A serine in a surface loop, followed by a glycine and two alanines, marks this site by offering both its backbone and its hydroxyl to a partner. It belongs to the target, an Fe-S type hydro-lyase of the tartrate/fumarate subfamily from Thermotogae.

The target sequence, possibly one domain of the enzyme: MKIDDLVCCQELYYTGKLLVMRDAAQMRLKELHEQDRPLPVKLEGAVVFYAGPAKPTKESFGAIGPTTSIRMDCFLEMLFQQGVQATIGKGKRSDLSTSLCRRYGRAYLLAPSGAAASLSKRIKSLRVIAYEDLGTEAIYEIEVEDFPLIVATDKNGLDIFSLE

The starting minibinder, 88 residues long: GNGLKYLVVVAARNPDGTYDVTVRSARGRVLKIFRVRARNEDQLVARIRAVLRRILPPKYRRLVFVVNPYFDPRPGKDVVRFRVMLRQ

Predicted starting complex, target first:
């Protein structure tokens, strides 16, 4: 994924790795970051998916779906300072998110709504890489193939939810 | 980016598991009002998509739904707001 090529409102299919983490994991990373201590995961060049495993059903086992991105806004600058290139989630974010994308030259992407089952089929592998004690909020690494995404905020700070 | 066209779709959940759905243009004009039953977001989107495909010009081959969060303070009312991107 080349961030410089992403344009607001563009659709793409991503094949590669995603770091899956949400509230509790990012809180721990932020504490280490603020203390200038080493992180248990490499964030440089990463694409972070704001998500966690859903509880299994008989028909859907281990599904991973996006969570509401605006709750993660307080962690976003730390992620970009650590070299995260893009974040994936759902919903409109704050003006801070748009400003940070512009300032650091990074992107915010959306997973399409109403597609949880389809997105789960695009996941080819999954493993815990840190904070196993957090259970469903552990940091996971997933490999995805043809994962559908929409560019919500591009590197210039143009935002899909602010277009008229 | 070229002029992006979209619809605003508000789906208000009723206690019986149905949703009252209002489809508006980006400028606010009501295009359709209807009711669907849905157990989850995937089913809700699928049923709204089916209705939209019947009323939209055929040139709009793909409909991409993204959530645009909406707060409704009324008790017992769940509301989901979608921005539906129209693609050829």
């Amino acid at each position: 994924m080349k961030i410089d090529d992403l344009v607001c409102c563009q659709e793409l299919y991503y094949t590669g790795k995603l770091l899956v983490m949400r509230d509790a994991a990012q809180m721990r990373l932020k504490e280490l970051h603020e203390q200038d201590r080493p992180l248990p995961v490499k964030l440089e060049g990463a694409v972070v998916f704001y998500a966690g495993p859903a509880k299994p059903t008989k028909e859907s086992f281990g599904a991973i779906g996006p969570t509401t991105s605006i709750r993660m806004d307080c962690f976003l600058e730390m992620l970009f300072q650590q070299g995260v290139q893009a974040t994936i989630g759902k919903g409109k974010r704050s003006d801070l998110s748009t400003s940070l994308c512009r300032r650091y030259g990074r992107a915010y992407l959306l997973a399409p709504s109403g597609a949880a089952a389809s997105l789960s089929k695009r996941i080819k592998s999954l493993r815990v890489i840190a904070y196993e004690d957090l259970g469903t909020e552990a940091i996971y690494e997933i490999e995805v193939e043809d994962f559908p995404l929409i560019v919500a905020t591009d590197k210039n700070g143009l935002d899909i939810f602010s277009l008229e | 980016g070229n002029g992006l066209k979209y619809l605003v779709v508000v789906a208000a959940r009723n206690p019986d598991g149905t949703y009252d759905v209002t489809v508006r243009s980006a400028r606010g004009r009501v295009l359709k009002i209807f009711r669907v039953r849905a157990r989850n977001e995937d089913q809700l989107v699928a049923r709204i998509r089916a209705v939209l495909r019947r009323i939209l010009p055929p040139k709009y081959r793909r409909l991409v739904f993204v959530v645009n969060p909406y707060f409704d303070p009324r008790p017992g009312k769940d509301v989901v707001r979608f921005r539906v991107m129209l693609r050829q």

All structures and outcomes here come from computation, and none from experiment.

Problem. Binder Val67, in strand 4, uses its backbone to hydrogen-bond with target Ser113. What follows from changing Val67 to Ser?

Solution. The mutant is expected to be a far stronger binder and becomes the running best. Ser67 keeps the original bond, adds one from its side chain to Ser113, and pairs backbone to backbone with target Gly91. A small hydroxyl group probably suits this polar loop better than a branched hydrocarbon.

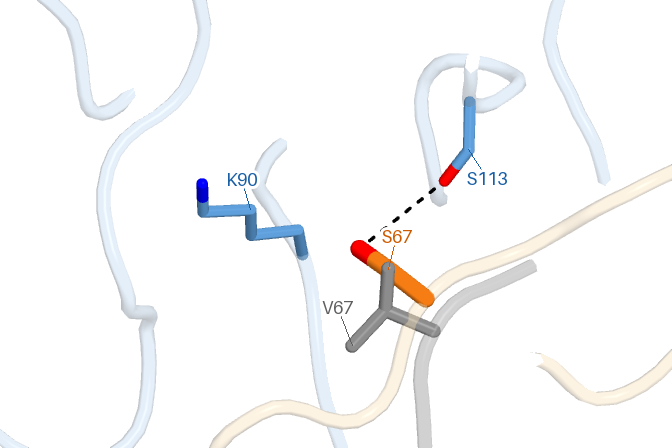
Val67 to Ser beside target Lys90 and Ser113, with the old side chain gray, the new one orange and target residues blue. These views use one predicted model apiece and draw its polar contacts as dashes; a bond that most other predictions lack is treated as absent in the text.

Problem. In binder strand 5, Arg81 has no lasting contact with the target, while Met85 rests on target Ile160. How do Arg81 to Glu and Met85 to Leu fare together?

Solution. The calculation favors the pair, and both are carried forward. Glu81 stays unengaged and Leu85 still meets Ile160. Elsewhere contacts shift, with binder Tyr6 reaching target Leu163 and binder Asn68 reaching target Gly91. Leucine may seat the strand better, but neither substitution is tested alone.

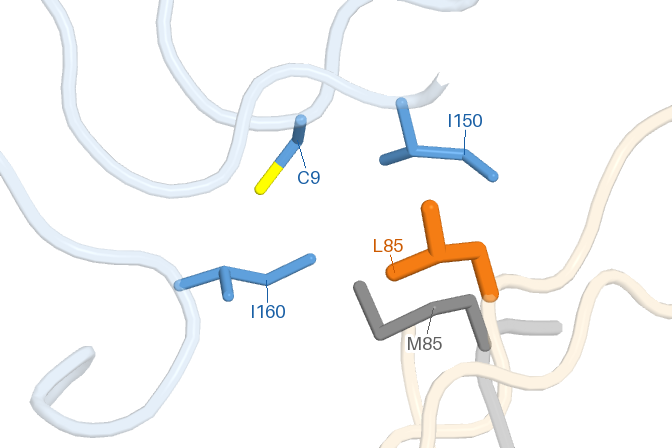
Met85 to Leu, with target Cys9, Ile150 and Ile160.

Problem. Binder Glu41, in helix 1, now forms a salt bridge with target Lys90 and a hydrogen bond with target Ser113, while binder Ser67 bonds to Gly91 and Ser113. What about Glu41 to Asn with Ser67 to Leu?

Solution. A far weaker binder is expected, so the running best stands. Asn41 finds no stable partner, and Leu67 lies against Lys90 and Ser113 with only its backbone bond to Ser113 left. Lost polar contacts at either position could be responsible.

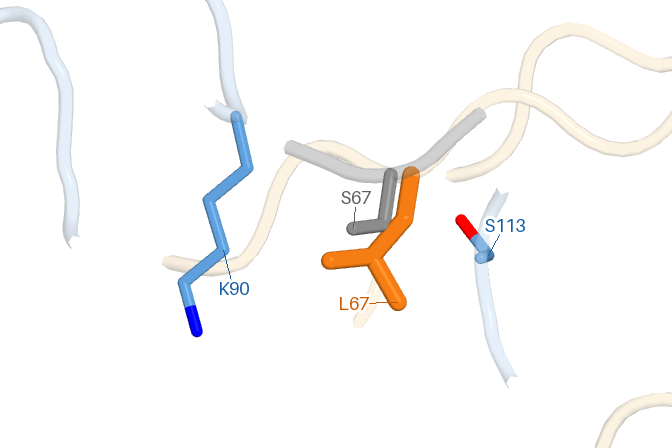
Ser67 to Leu, with target Lys90 and Ser113.

Problem. Binder Ser67 bonds to target Gly91 and Ser113, and binder Leu85 touches target Ile160. Where do Ser67 to Gly and Leu85 to Tyr lead?

Solution. This mutant is heavily disfavored by the calculation. Tyr85 still touches Ile160, but Gly67 retains only the backbone bond to Ser113. Smallness alone seems insufficient at 67, although the bulky tyrosine may share the blame.

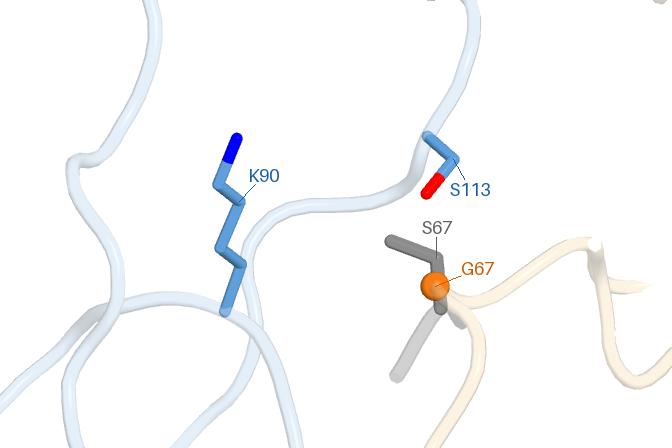
Ser67 to Gly, with target Lys90 and Ser113.

Problem. Binder Lys5, in strand 1, makes no persistent contact with the target. Does Lys5 to Val matter?

Solution. Predicted binding is essentially unchanged, and Lys5 stays. Valine does not engage the target either, which likely explains the indifference.

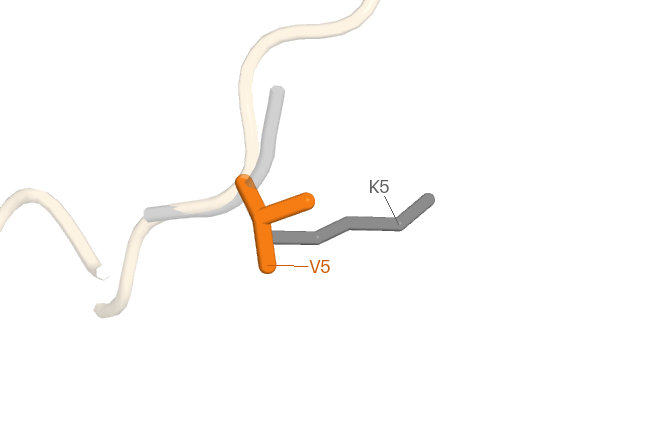
Lys5 to Val, with no target residue near enough to draw.

Problem. Binder Glu41 engages target Lys90 and Ser113, and binder Phe65, in strand 4, pairs its backbone with that of Ser113. What comes of Glu41 to Gln plus Phe65 to Asp?

Solution. The calculation strongly disfavors them. It yields no reliable arrangement of the complex, so new contacts cannot be read. Removing the charge that meets Lys90 could hurt, as could placing aspartate, a poor strand former, in strand 4.

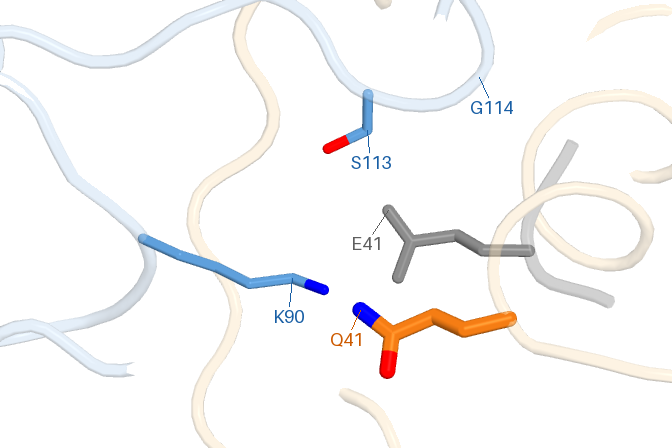
Glu41 to Gln, laid onto the earlier design's pose, with target Lys90, Ser113 and Gly114.

Problem. Binder Arg62, in strand 4, forms a salt bridge with target Glu11. What does Arg62 to Glu do?

Solution. The mutant is expected to be a much weaker binder. Glu62 puts a negative charge close to Glu11, and trading attraction for repulsion is the likely cause.

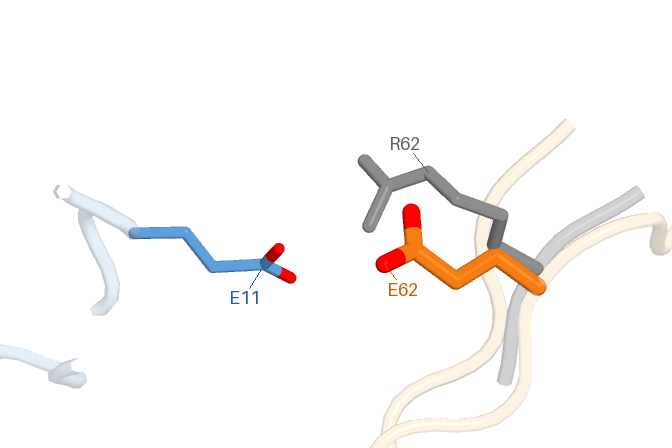
Arg62 to Glu, with target Glu11.

Problem. Binder Ser67 bonds to target Gly91 and Ser113. Its neighbor Asn68 touches target Gly91, Lys92 and Phe161 and hydrogen-bonds to the Lys92 backbone. How do Ser67 to Val and Asn68 to Val compare?

Solution. They are sharply disfavored by the calculation. Val67 leans on target Lys90 but keeps only its backbone bond to Ser113, and Val68 touches just Phe161. The earlier comparison of valine and serine suggests that position 67 explains much of the loss, leaving the share of 68 uncertain.

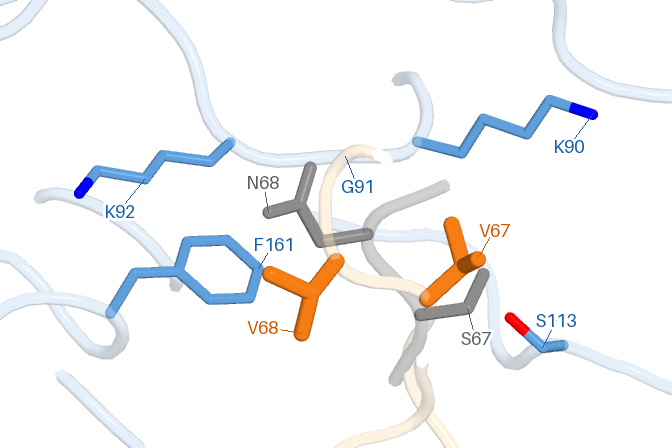
Ser67 to Val and Asn68 to Val, with target Lys90, Gly91, Lys92, Ser113 and Phe161.

Problem. In binder helix 1, Glu41 engages target Lys90 and Ser113, and Val45 sits against target Ser113 and Gly114. What is the effect of Glu41 to Asp with Val45 to Leu?

Solution. Conservative as they look, they are expected to give a far weaker binder. The complex cannot be placed with confidence, so contacts offer no explanation. Perhaps aspartate is too short to reach Lys90, or leucine crowds the loop.

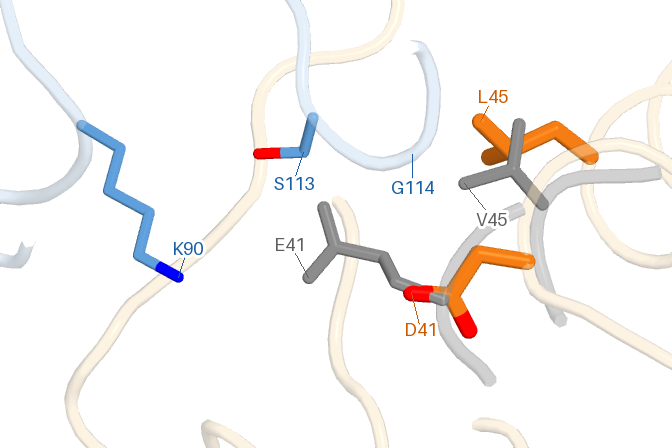
Val45 to Leu and Glu41 to Asp, with target Lys90, Ser113 and Gly114.

Problem. Neither binder Leu4, in a loop, nor binder Lys77, in strand 5, touches the target consistently. What happens with Leu4 to Val and Lys77 to Arg?

Solution. This mutant is favored by the calculation and becomes the running best. Val4 meets target Cys9, while Arg77 remains unengaged. Binder Gly1 and Tyr6 gain hydrogen bonds to the backbones of target Glu164 and Leu163, respectively. A better seated binder N-terminus is a plausible reason, though the two substitutions cannot be separated.

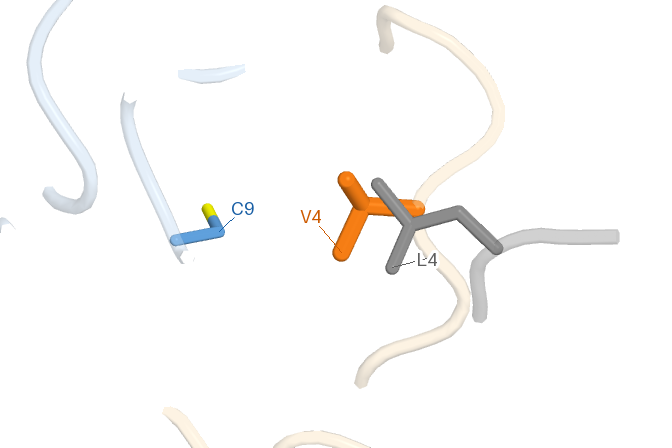
Leu4 to Val, with target Cys9.

Problem. Binder Phe65 pairs with the backbone of target Ser113, and binder Asn68 bonds to target Lys92 while touching Gly91 and Phe161. How does Phe65 to Leu with Asn68 to Ile turn out?

Solution. The expectation is a much weaker binder. Leu65 preserves the backbone pairing. Ile68 touches Lys92 and Phe161 without the hydrogen bond, and binder Ser67 loses its bond to Gly91. The asparagine amide may help hold this stretch in place, but losing the aromatic ring could also matter.

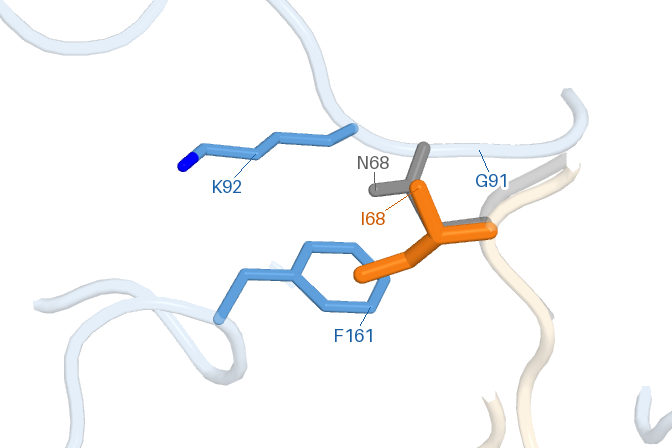
Asn68 to Ile, with target Gly91, Lys92 and Phe161.

Problem. Binder Val64, in strand 4, lies against target Ile150. What should we expect of Val64 to Asn?

Solution. The calculation has no real preference, so Val64 remains. Asn64 still touches Ile150 and adds a hydrogen bond to target Glu11, while binder Gly1 and Tyr6 lose theirs. Gains and losses may cancel.

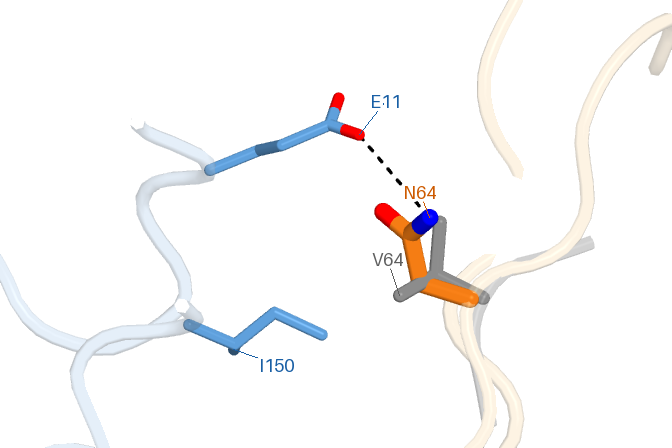
Val64 to Asn, with target Glu11 and Ile150.

Problem. Binder Tyr6, in strand 1, rests on target Leu163 and bonds to its backbone, while binder Ser67 bonds to target Gly91 and Ser113. What of Tyr6 to Met with Ser67 to Tyr?

Solution. The calculation disfavors the pair by a wide margin. Met6 only grazes target Cys9, Ile160 and Leu163. Tyr67 keeps the backbone bonds and touches target Lys90, but makes no side-chain bond to Ser113. Its hydroxyl probably sits too far out to replace serine's, and the loss at position 6 may add to the cost.

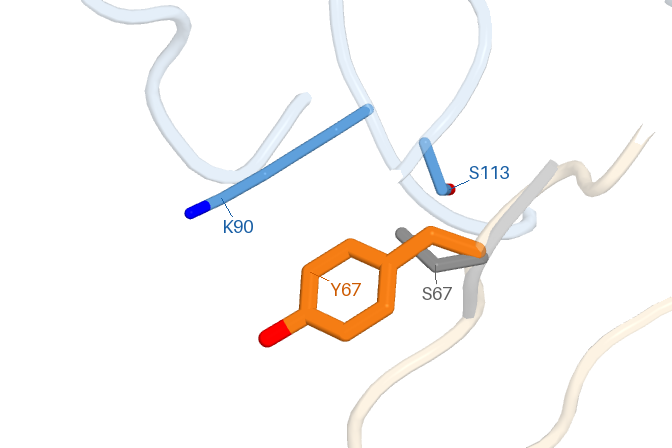
Ser67 to Tyr, with target Lys90 and Ser113.

Problem. Return to binder Val64 and its contact with target Ile150. How does Val64 to Ile fare?

Solution. It is expected to bind about equally well, and the running best is kept. Ile64 touches target Glu11 as well as Ile150, while binder Gly1 loses its bond to target Glu164. The extra carbon apparently brings no net benefit.

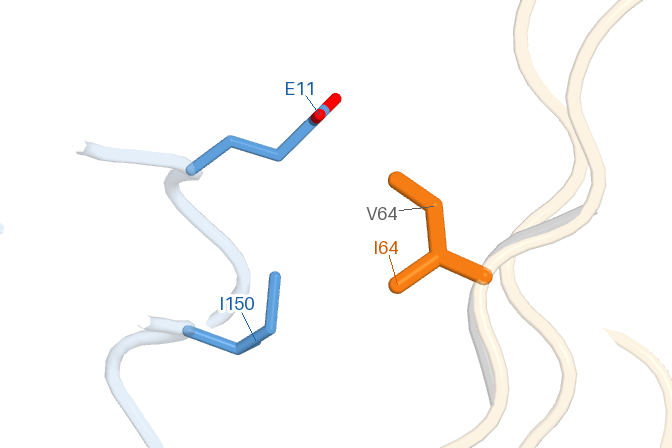
Val64 to Ile, with target Glu11 and Ile150.

Problem. With binder Val64 still resting on target Ile150, what does Val64 to Tyr bring?

Solution. A weaker binder is expected. Tyr64 touches target Glu11 and Ile150 and hydrogen-bonds to target Tyr13, yet binder Gly1, Tyr6 and Asp42 lose bonds to the target backbone. Since the smaller asparagine and isoleucine are tolerated, the ring may be large enough to shift the binder.

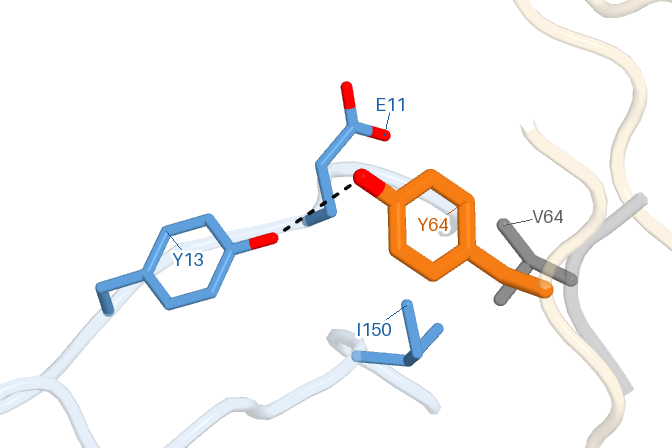
Val64 to Tyr, with target Glu11, Tyr13 and Ile150.

Problem. Binder Asp42, in helix 1, nestles against target Gly114, Ala115 and Ala116, bonding to the alanine backbones. Binder Leu85 touches target Cys9 and Ile160. What results from Asp42 to Pro and Leu85 to Glu?

Solution. The mutant is strongly disfavored by the calculation, and no dependable binding geometry emerges. Proline's side chain cannot accept hydrogen bonds, and glutamate brings charge to a nonpolar patch, so either could be the cause.

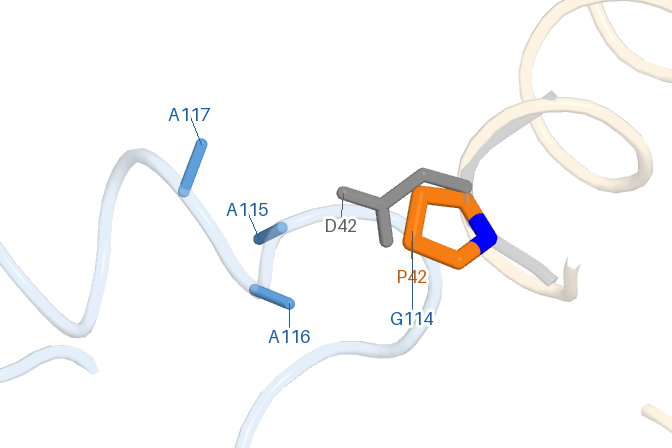
Asp42 to Pro, laid onto the earlier design's pose, with target Gly114, Ala115, Ala116 and Ala117.

The best design overall carries Leu4 to Val, Val67 to Ser, Lys77 to Arg, Arg81 to Glu and Met85 to Leu. Its interface is modelled with confidence, and it is expected to be a far stronger binder than the start.

Its sequence: GNGVKYLVVVAARNPDGTYDVTVRSARGRVLKIFRVRARNEDQLVARIRAVLRRILPPKYRRLVFVSNPYFDPRPGRDVVEFRVLLRQ

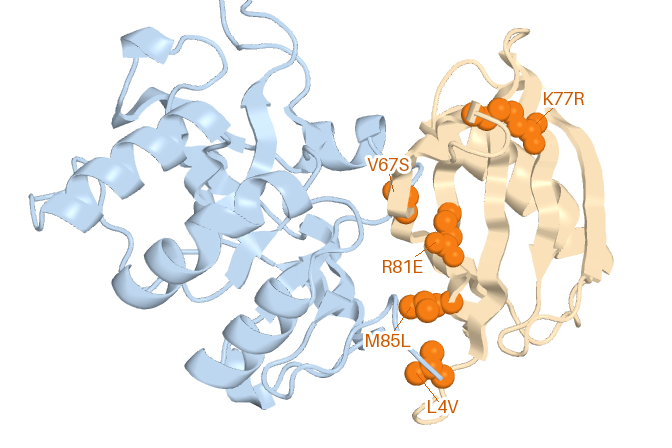
The final complex, with the target pale blue, the binder pale orange and side chains that differ from the start as orange spheres.

What, then, does this target want? The predictions favor a binder strand that hydrogen-bonds to the target loops at Gly91 and Ser113. The clearest preferences, each isolated by a single substitution, are serine at binder position 67 and a positive arginine at 62, facing target Glu11.

Paired substitutions support, less firmly, the binder's Asn68 and Phe65, acidic Glu41 and Asp42, and compact Val45, although Glu41 has no lasting contact in the final model. They also favor nonpolar contact from binder Val4, Tyr6 and Leu85 with the patch formed by target Cys9, Ile160 and Leu163. Binder position 5 tolerates valine, and 64 accepts modestly sized side chains. The predictions argue against a negative charge at 62, a large ring at 64, and replacements at 67 that give up the side-chain bond to Ser113.